Designing a minibinder against a TetR/AcrR family protein

The target was a protein from Microbispora fusca containing the C-terminal ligand-binding domain of a TetR/AcrR family transcriptional regulator. Its site was largely helical, a hydrophobic surface of alanines, valines and threonines, with a few larger side chains and several arginines among them.

Target sequence: MQAPELTFAVPDTGSLRGDLVELAKQIHRLLSDPANRRVITTVVSALPDRPATAEAAGRFFADRLGREQVVFDRAHARGELADAADSEMILDLLGGNLWFRTLVRAKSADDTYLERLVDTVLTGVAR

Starting binder, 68 residues: MTRKERIFEWLKEIFNQLKRIGWSLDNVAIILVDFGAEHGVDAEDTLEEIKEFEKEFEELERRRRRRQ

The predicted pose of the binder on its target:
Amino acid sequence: MQAPELTFAVPDTGSLRGDLVELAKQIHRLLSDPANRRVITTVVSALPDRPATAEAAGRFFADRLGREQVVFDRAHARGELADAADSEMILDLLGGNLWFRTLVRAKSADDTYLERLVDTVLTGVAR
Amino acid sequence: MTRKERIFEWLKEIFNQLKRIGWSLDNVAIILVDFGAEHGVDAEDTLEEIKEFEKEFEELERRRRRRQ
Repeated sequence: MQAPELTFAVPDTGSLRGDLVELAKQIHRLLSDPANRRVITTVVSALPDRPATAEAAGRFFADRLGREQVVFDRAHARGELADAADSEMILDLLGGNLWFRTLVRAKSADDTYLERLVDTVLTGVAR
Repeated sequence: MTRKERIFEWLKEIFNQLKRIGWSLDNVAIILVDFGAEHGVDAEDTLEEIKEFEKEFEELERRRRRRQ
């Protein structure tokens, strides 16, 4: 059995819900790896005091949003999402929740939790 | 291992994880230079070490892909 790839492939499951569940699983796997968690925590904790590091992080997140925008463009074309520009808010809700749950609350997020998270977010964006 | 070598091992860990997450080399280099400077390592030394980090990372990823 080979080790899983840590890259964040852009999902294409045929539905917004399925795509967001896959994105949430990717985020959770990243945050569940102790080495990744240590490094992410080190970088995030430095952001308020280190402008160069904060700028580099901002560029990474903007690039990530750009690559994942296709998920939301497809969902809009399918009538599943009224406004494809909600992508940043939706991704922030997923990432922020999982970051807070994992790093602040020190709790895991099993598949049932991840599905509930996605369903909660989708109810909020009304489509 | 010297203090400077310990700092570079720490920076290498950061390099490897951010690269695996998908951070660009340029963004990782900025972060590593910033963190190295906090510990008294000048930017030129950090940038030179990043060349070695990149070579090692590519070899690790090549081995990982062959084992998949």

All the structures and outcomes described here were predicted by a model, and none was measured in an experiment.

At the start, the binder's first helix laid Ile14, Gln17 and Leu18 against target Val39, while binder Ile21 and the loop residue Trp23 met target Phe60. The second helix covered target Thr42, Arg50, Thr53 and Ala56, and the third reached target Glu5. Each round made substitutions in the incumbent, the best design up to that point, and was judged against it.

Round 1. With Trp23→Phe/Phe35→Val, predicted affinity was far lower. Binder Trp23 had rested on target Ala57 and Phe60, and binder Phe35 had spanned target Thr42, Val43, Ala46 and Arg50. The variant could not be placed reliably on the target. Shrinking both aromatic side chains probably removed too much hydrophobic surface, though their shares in the loss could not be separated.

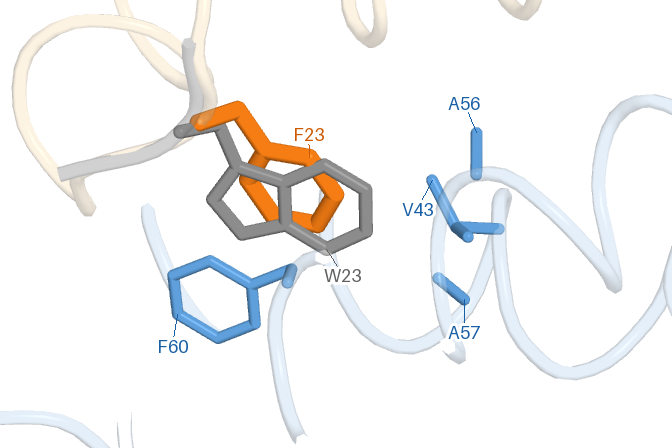
Binder Trp23→Phe near target Ala56, Ala57 and Phe60, with the old side chain in gray, the new one in orange and target residues in blue. Each close-up shows one of several predicted models, with close polar atoms joined by dashes; a bond that most other predictions lack is treated as absent in the text.

Round 2. Trp23→Asn/Phe35→Thr had a strongly negative predicted effect. The same two binder positions now offered small polar groups to mostly nonpolar patches, and no convincing binding mode emerged. Burying an amide or hydroxyl without a partner costs hydrogen bonds to water, which may have compounded the lost packing.

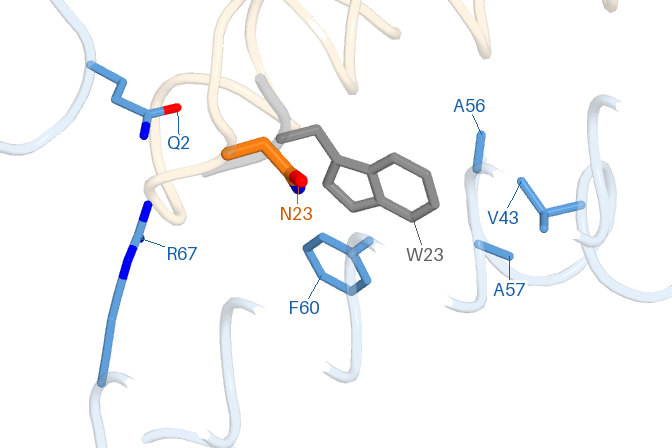
Binder Trp23→Asn with target Val43, Ala56, Ala57 and Phe60.

Round 3. The Ile21→Met/Ala37→Glu variant was expected to be a stronger binder and became the incumbent. At the end of the first helix, binder Ile21 had touched target Leu30, Ile40 and Phe60. Methionine kept the first two, gave up Phe60 and reached target Asn36 and Val39, suggesting that a flexible, unbranched chain followed this surface better. Binder position 37 had no steady contact before or after, so methionine was the more visible explanation, although it was not tested alone.

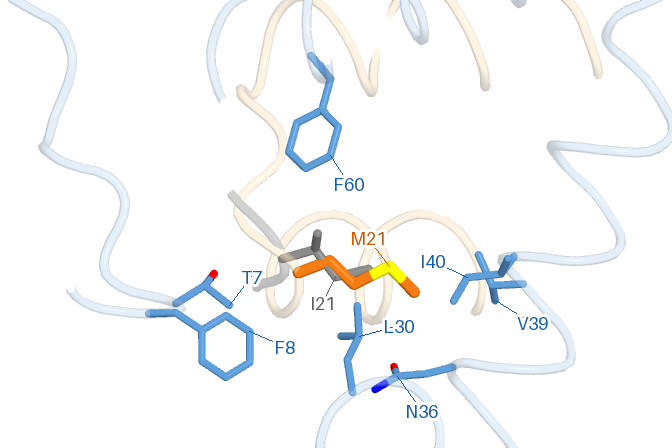
Binder Ile21→Met among target Leu30, Asn36, Val39, Ile40 and Phe60.

Round 4. Met21→Glu/Trp23→Leu/Ile30→Met/Phe35→Arg gave much lower predicted affinity. All four binder positions had made packing contacts, including Ile30 against target Ala52 and Ala56, and the variant had no dependable pose. The new charges were plausible culprits: glutamate replaced the side chain facing target Leu30 and Ile40, and arginine the one facing target Val43 and Ala46.

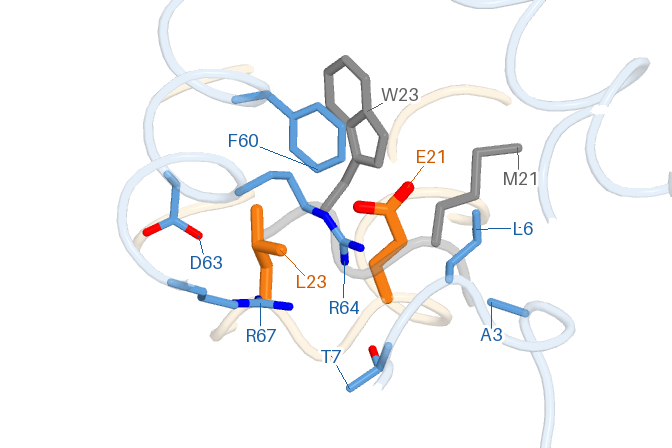
Binder Met21→Glu/Trp23→Leu with target Leu6, Phe60, Asp63 and Arg64.

Round 5. For Lys19→Thr/Asp34→Lys, the predicted effect was large and negative. Binder Lys19 had no regular partner on the target, whereas binder Asp34 had formed a salt bridge with target Arg50 and hydrogen bonds to target Thr53, including its backbone. Reversing that charge would set lysine against arginine, which probably explained why the complex could no longer be modelled with confidence.

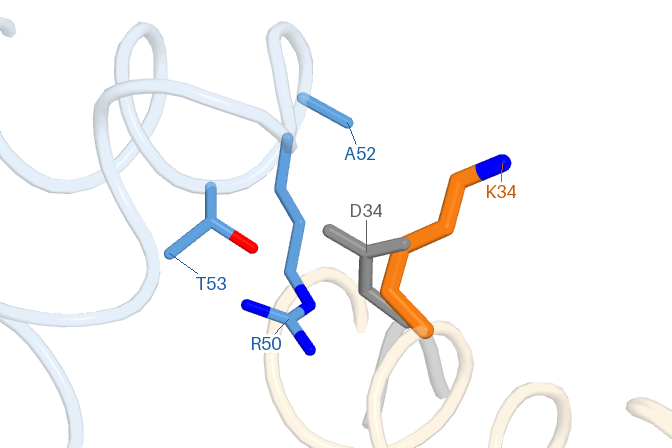
Binder Asp34→Lys beside target Arg50, Ala52 and Thr53.

Round 6. Glu13→Gln/Ile14→Met/Gln17→Ala/Ile31→Glu was expected to make a much weaker binder. The pose changed. Binder residue 13 traded its salt bridge with target Arg38 for hydrogen bonds to target Asp33 and Asn36, while binder Met14 and Ala17 still touched target Val39. Binder Ile31 had lain on target Thr53 and Ala56, but glutamate paired instead with target Arg38 and Arg50. The new polar contacts apparently did not make up for abandoning the original fit.

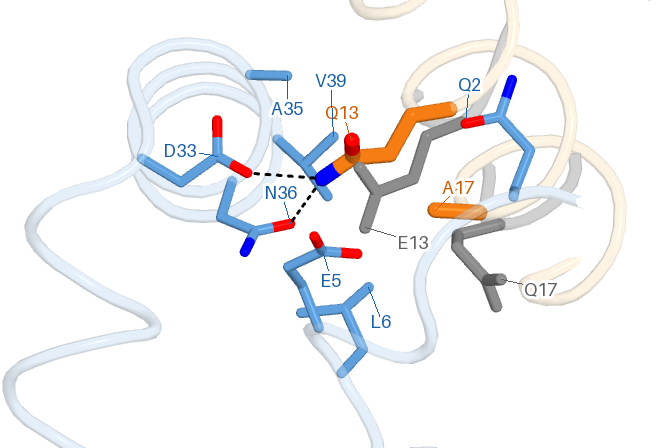
Binder Glu13→Gln/Gln17→Ala near target Leu6, Asp33, Asn36 and Val39, with the old binder laid onto the new pose.

Round 7. After Leu18→Phe/Ile31→Leu/Asp34→Thr/Glu38→Gln, predicted affinity was far lower. Two acids disappeared from around target Arg50: binder Asp34, its salt-bridge partner, and binder Glu38, which had only grazed it. The other substitutions reshaped side chains facing target Val39, Thr53 and Ala56. No reliable pose remained, consistent with a need for Asp34, though any of the four could have contributed.

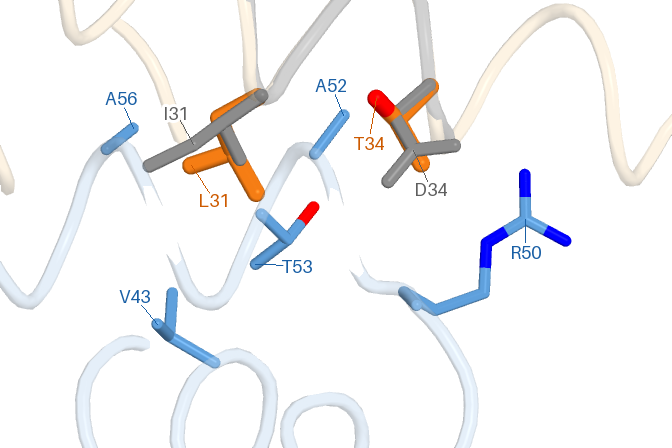
Binder Asp34→Thr/Ile31→Leu near target Arg50, Thr53 and Ala56, with the variant laid onto the earlier design's pose.

Round 8. The predicted effect of Asn27→His/Phe35→Ile was strongly negative. Binder Asn27 had sat on target Ala56 and hydrogen-bonded to target Arg59, while binder Phe35 had covered target Thr42, Val43 and Ala46. The variant's placement was uncertain. Histidine may have suited the arginine poorly, and isoleucine, like valine and threonine, branches at the beta carbon, which may have been awkward at this helical position.

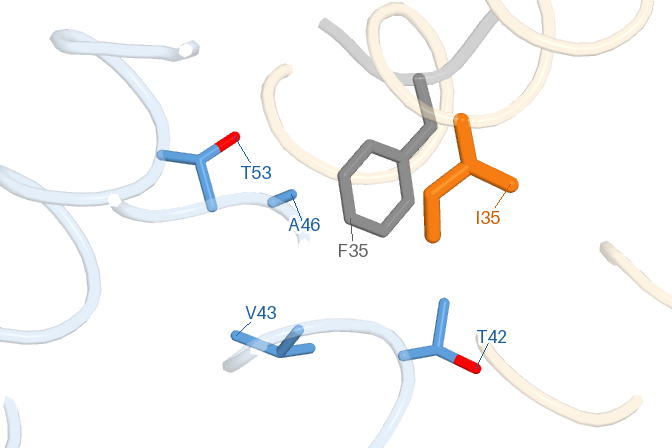
Binder Phe35→Ile with target Thr42, Val43, Ala46 and Thr53.

Round 9. Glu13→Val/Leu18→Ala left predicted affinity much lower. Valine could not replace binder Glu13's salt bridge to target Arg38, and alanine lacked the reach of binder Leu18 toward target Val39. The first helix thus probably lost both an electrostatic and a hydrophobic hold, and no trustworthy complex was found.

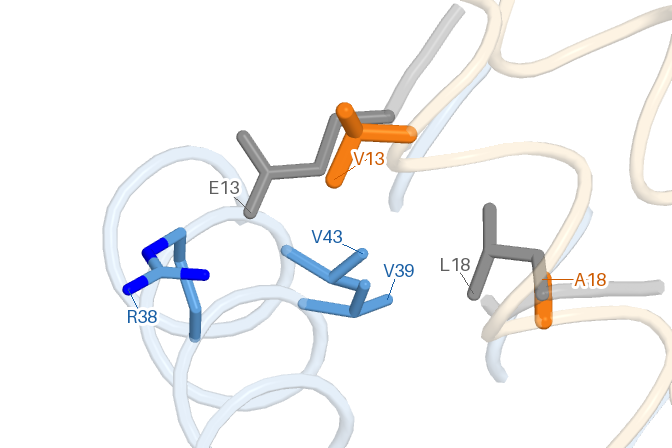
Binder Glu13→Val/Leu18→Ala with target Arg38, Val39 and Val43.

Round 10. With Met21→Ile/Gly22→Leu, the design was expected to be a far weaker binder. It had no well-defined pose, although isoleucine at binder position 21 had supported one in the starting design. Suspicion therefore fell on binder Gly22, which had only brushed target Phe60. Glycine allows backbone angles that leucine disfavors, and the loop may have needed them to turn between the helices.

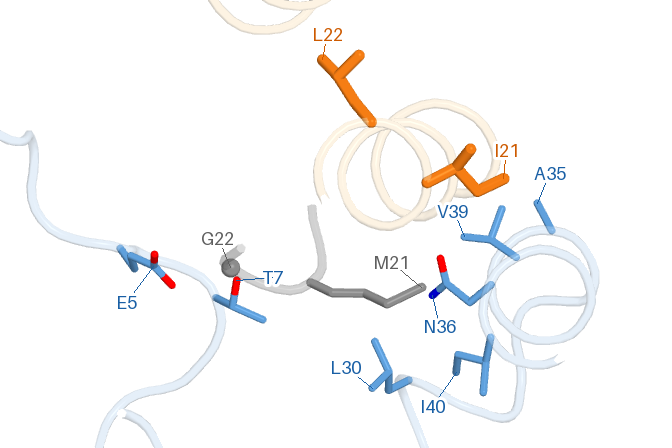
Binder Met21→Ile/Gly22→Leu near target Leu30, Asn36, Val39 and Ile40, with the variant laid onto the earlier design's pose.

Round 11. Gln17→Tyr/Phe35→Leu had a large negative predicted effect. Binder Tyr17 retained target Ala35 and Val39 and added Asn36, but binder Met21 lost both Asn36 and Val39, as though the ring had displaced it. Binder Leu35 held target Thr42 without reaching Val43 or Ala46, and binder Trp10 also came to rest on that threonine. Either loss of packing could have mattered.

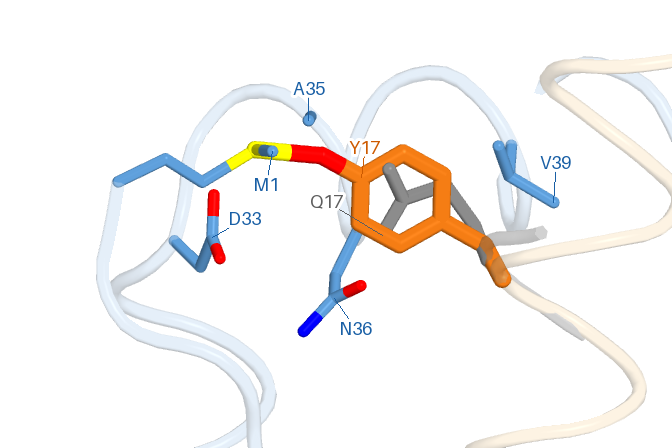
Binder Gln17→Tyr beside target Ala35, Asn36 and Val39.

Round 12. For Trp23→Phe/Phe35→Leu, predicted affinity was lower. Binder Phe23 kept target Phe60 but lost Ala57, and binder Leu35 again met only target Thr42. Both patches were thinned with nothing evident in return. Unlike the valine variant of round 1, this one kept a pose, hinting that leucine suited position 35 better, although the incumbent had changed in between.

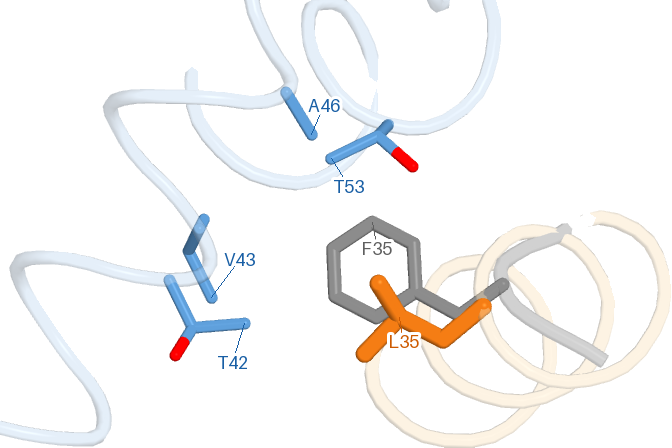
Binder Phe35→Leu with target Thr42, Val43, Ala46 and Thr53.

Round 13. With Trp23→Phe/Asn27→Asp, predicted affinity was higher, and both substitutions were carried forward. Binder Asp27 stayed on target Ala56 and turned the hydrogen bond with target Arg59 into a salt bridge. Binder Phe23 again touched only target Phe60, while binder Met21 and Ile30 let go of target Val39 and Ala56, respectively. Since Phe23 had also appeared in rejected designs, the likelier benefit was aspartate, which added a complementary charge with little change of shape.

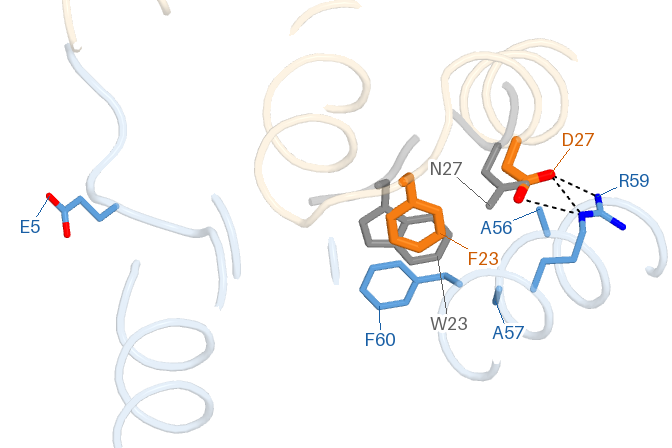
Binder Trp23→Phe/Asn27→Asp near target Ala56, Ala57, Arg59 and Phe60.

Round 14. The predicted effect of Phe35→Leu/Glu38→Gly/Asp42→Ser/Glu54→Lys was positive, making this the incumbent. Binder Leu35 touched only target Thr42, and binder residue 38 gave up the salt bridge it had by then formed with target Arg50. In return, binder Trp10 settled on target Thr42 and binder Met21 regained target Val39. Binder positions 42 and 54 had no steady target contact. The contacts did not fully explain the gain, since Leu35 had twice been in rejected designs; the reduced negative charge or a change within the binder may have helped.

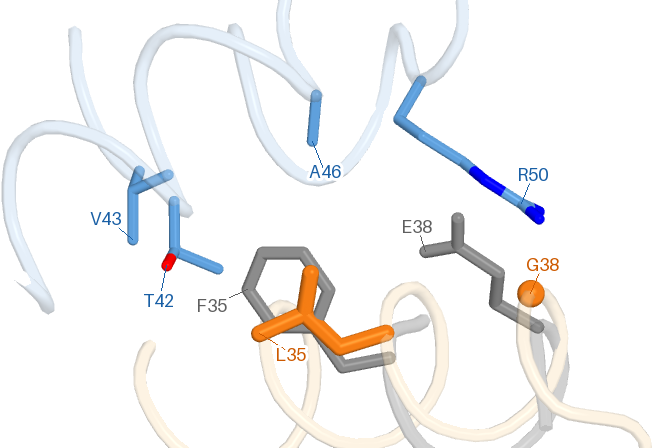
Binder Phe35→Leu/Glu38→Gly with target Thr42, Val43, Ala46 and Arg50.

Round 15. Phe23→Val/Asp34→Tyr was expected to give a much weaker binder. Valine removed the ring that had met target Phe60, and tyrosine put a bulky neutral group where binder Asp34 had lain against target Arg50 and hydrogen-bonded to target Thr53. With both anchors presumably disturbed, the variant could not be positioned reliably.

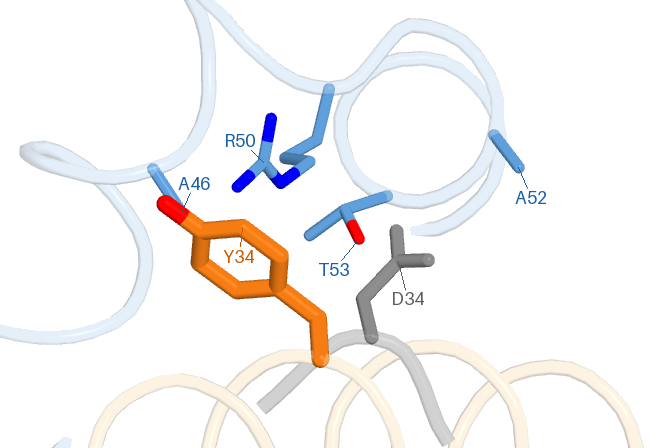
Binder Asp34→Tyr beside target Ala46, Arg50, Ala52 and Thr53.

Round 16. Following Phe23→His/Leu35→Val, predicted affinity was far lower. Histidine offered target Phe60 a smaller, more polar ring, and valine offered target Thr42 a shorter, beta-branched chain. No credible pose resulted, as with every earlier beta-branched residue at binder position 35, so histidine's own part remained unclear.

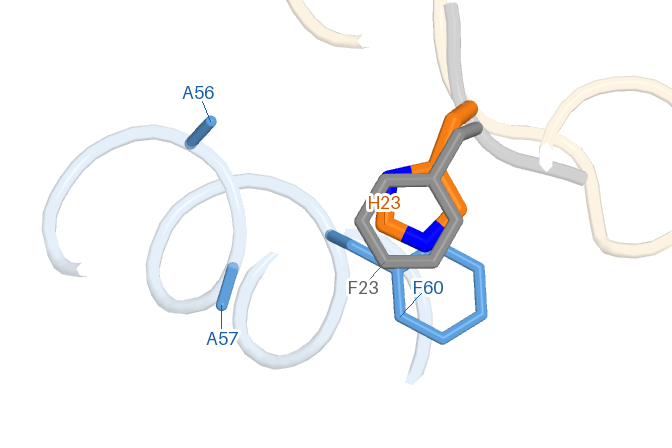
Binder Phe23→His with target Ala56, Ala57 and Phe60.

Round 17. Met21→Gly/Asp27→Asn had a strongly negative predicted effect. Binder Met21 had covered target Asn36, Val39 and Ile40, whereas glycine merely skimmed target Phe60 and Arg64. Binder Asn27 reduced the salt bridge with target Arg59 to a hydrogen bond. The pose shifted, parting binder Leu35 from target Thr42 and breaking a salt bridge between binder Glu37 and target Arg50. New packing on target Ala52 and Ala56 evidently did not compensate.

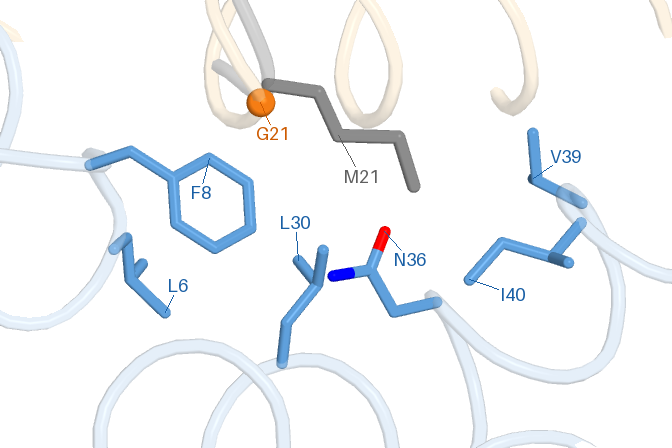
Binder Met21→Gly among target Leu30, Asn36, Val39 and Ile40.

The best design was that of round 14, with far higher predicted affinity than the start. It carried Ile21→Met/Trp23→Phe/Asn27→Asp/Phe35→Leu/Ala37→Glu/Glu38→Gly/Asp42→Ser/Glu54→Lys.

Final binder: MTRKERIFEWLKEIFNQLKRMGFSLDDVAIILVDLGEGHGVSAEDTLEEIKEFKKEFEELERRRRRRQ

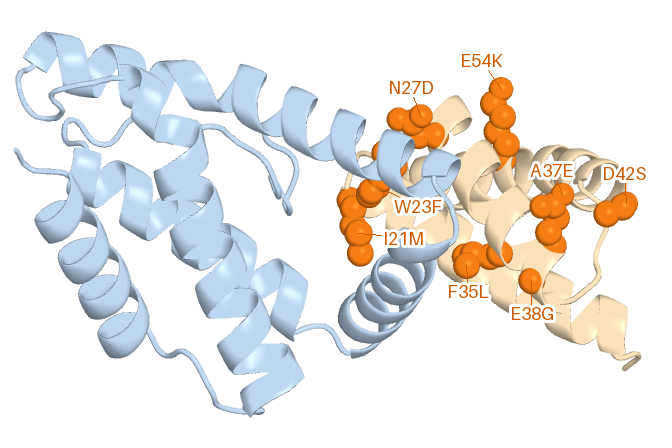
The whole final complex, with the target in pale blue, the binder in pale orange and side chains that differ from the start as orange spheres.

The predictions favored hydrophobic packing bordered by well-placed acids, though substitutions always came in groups and individual preferences remain inferences. On the first helix, that meant binder Ile14, Gln17 and Leu18 around target Val39, with a flexible Met21 reaching target Asn36, Val39 and Ile40. In the binder's loop, it meant Gly22 followed by a nonpolar aromatic ring against target Phe60. On the second helix, binder Ile30 and Ile31 covered target Ala52, Thr53 and Ala56, while binder position 35 took phenylalanine or, in a suitable background, leucine, which shared target Thr42 with binder Trp10.

The favored acids were binder Asp27 for target Arg59, binder Asp34 for hydrogen bonds to target Thr53, and binder Glu37 for target Arg50. The predictions went against designs that replaced Asp34, put charges at binder positions 21, 31 or 35, cut back the side chains at 18 or 21, made 23 small or polar, or placed a beta-branched residue at 35.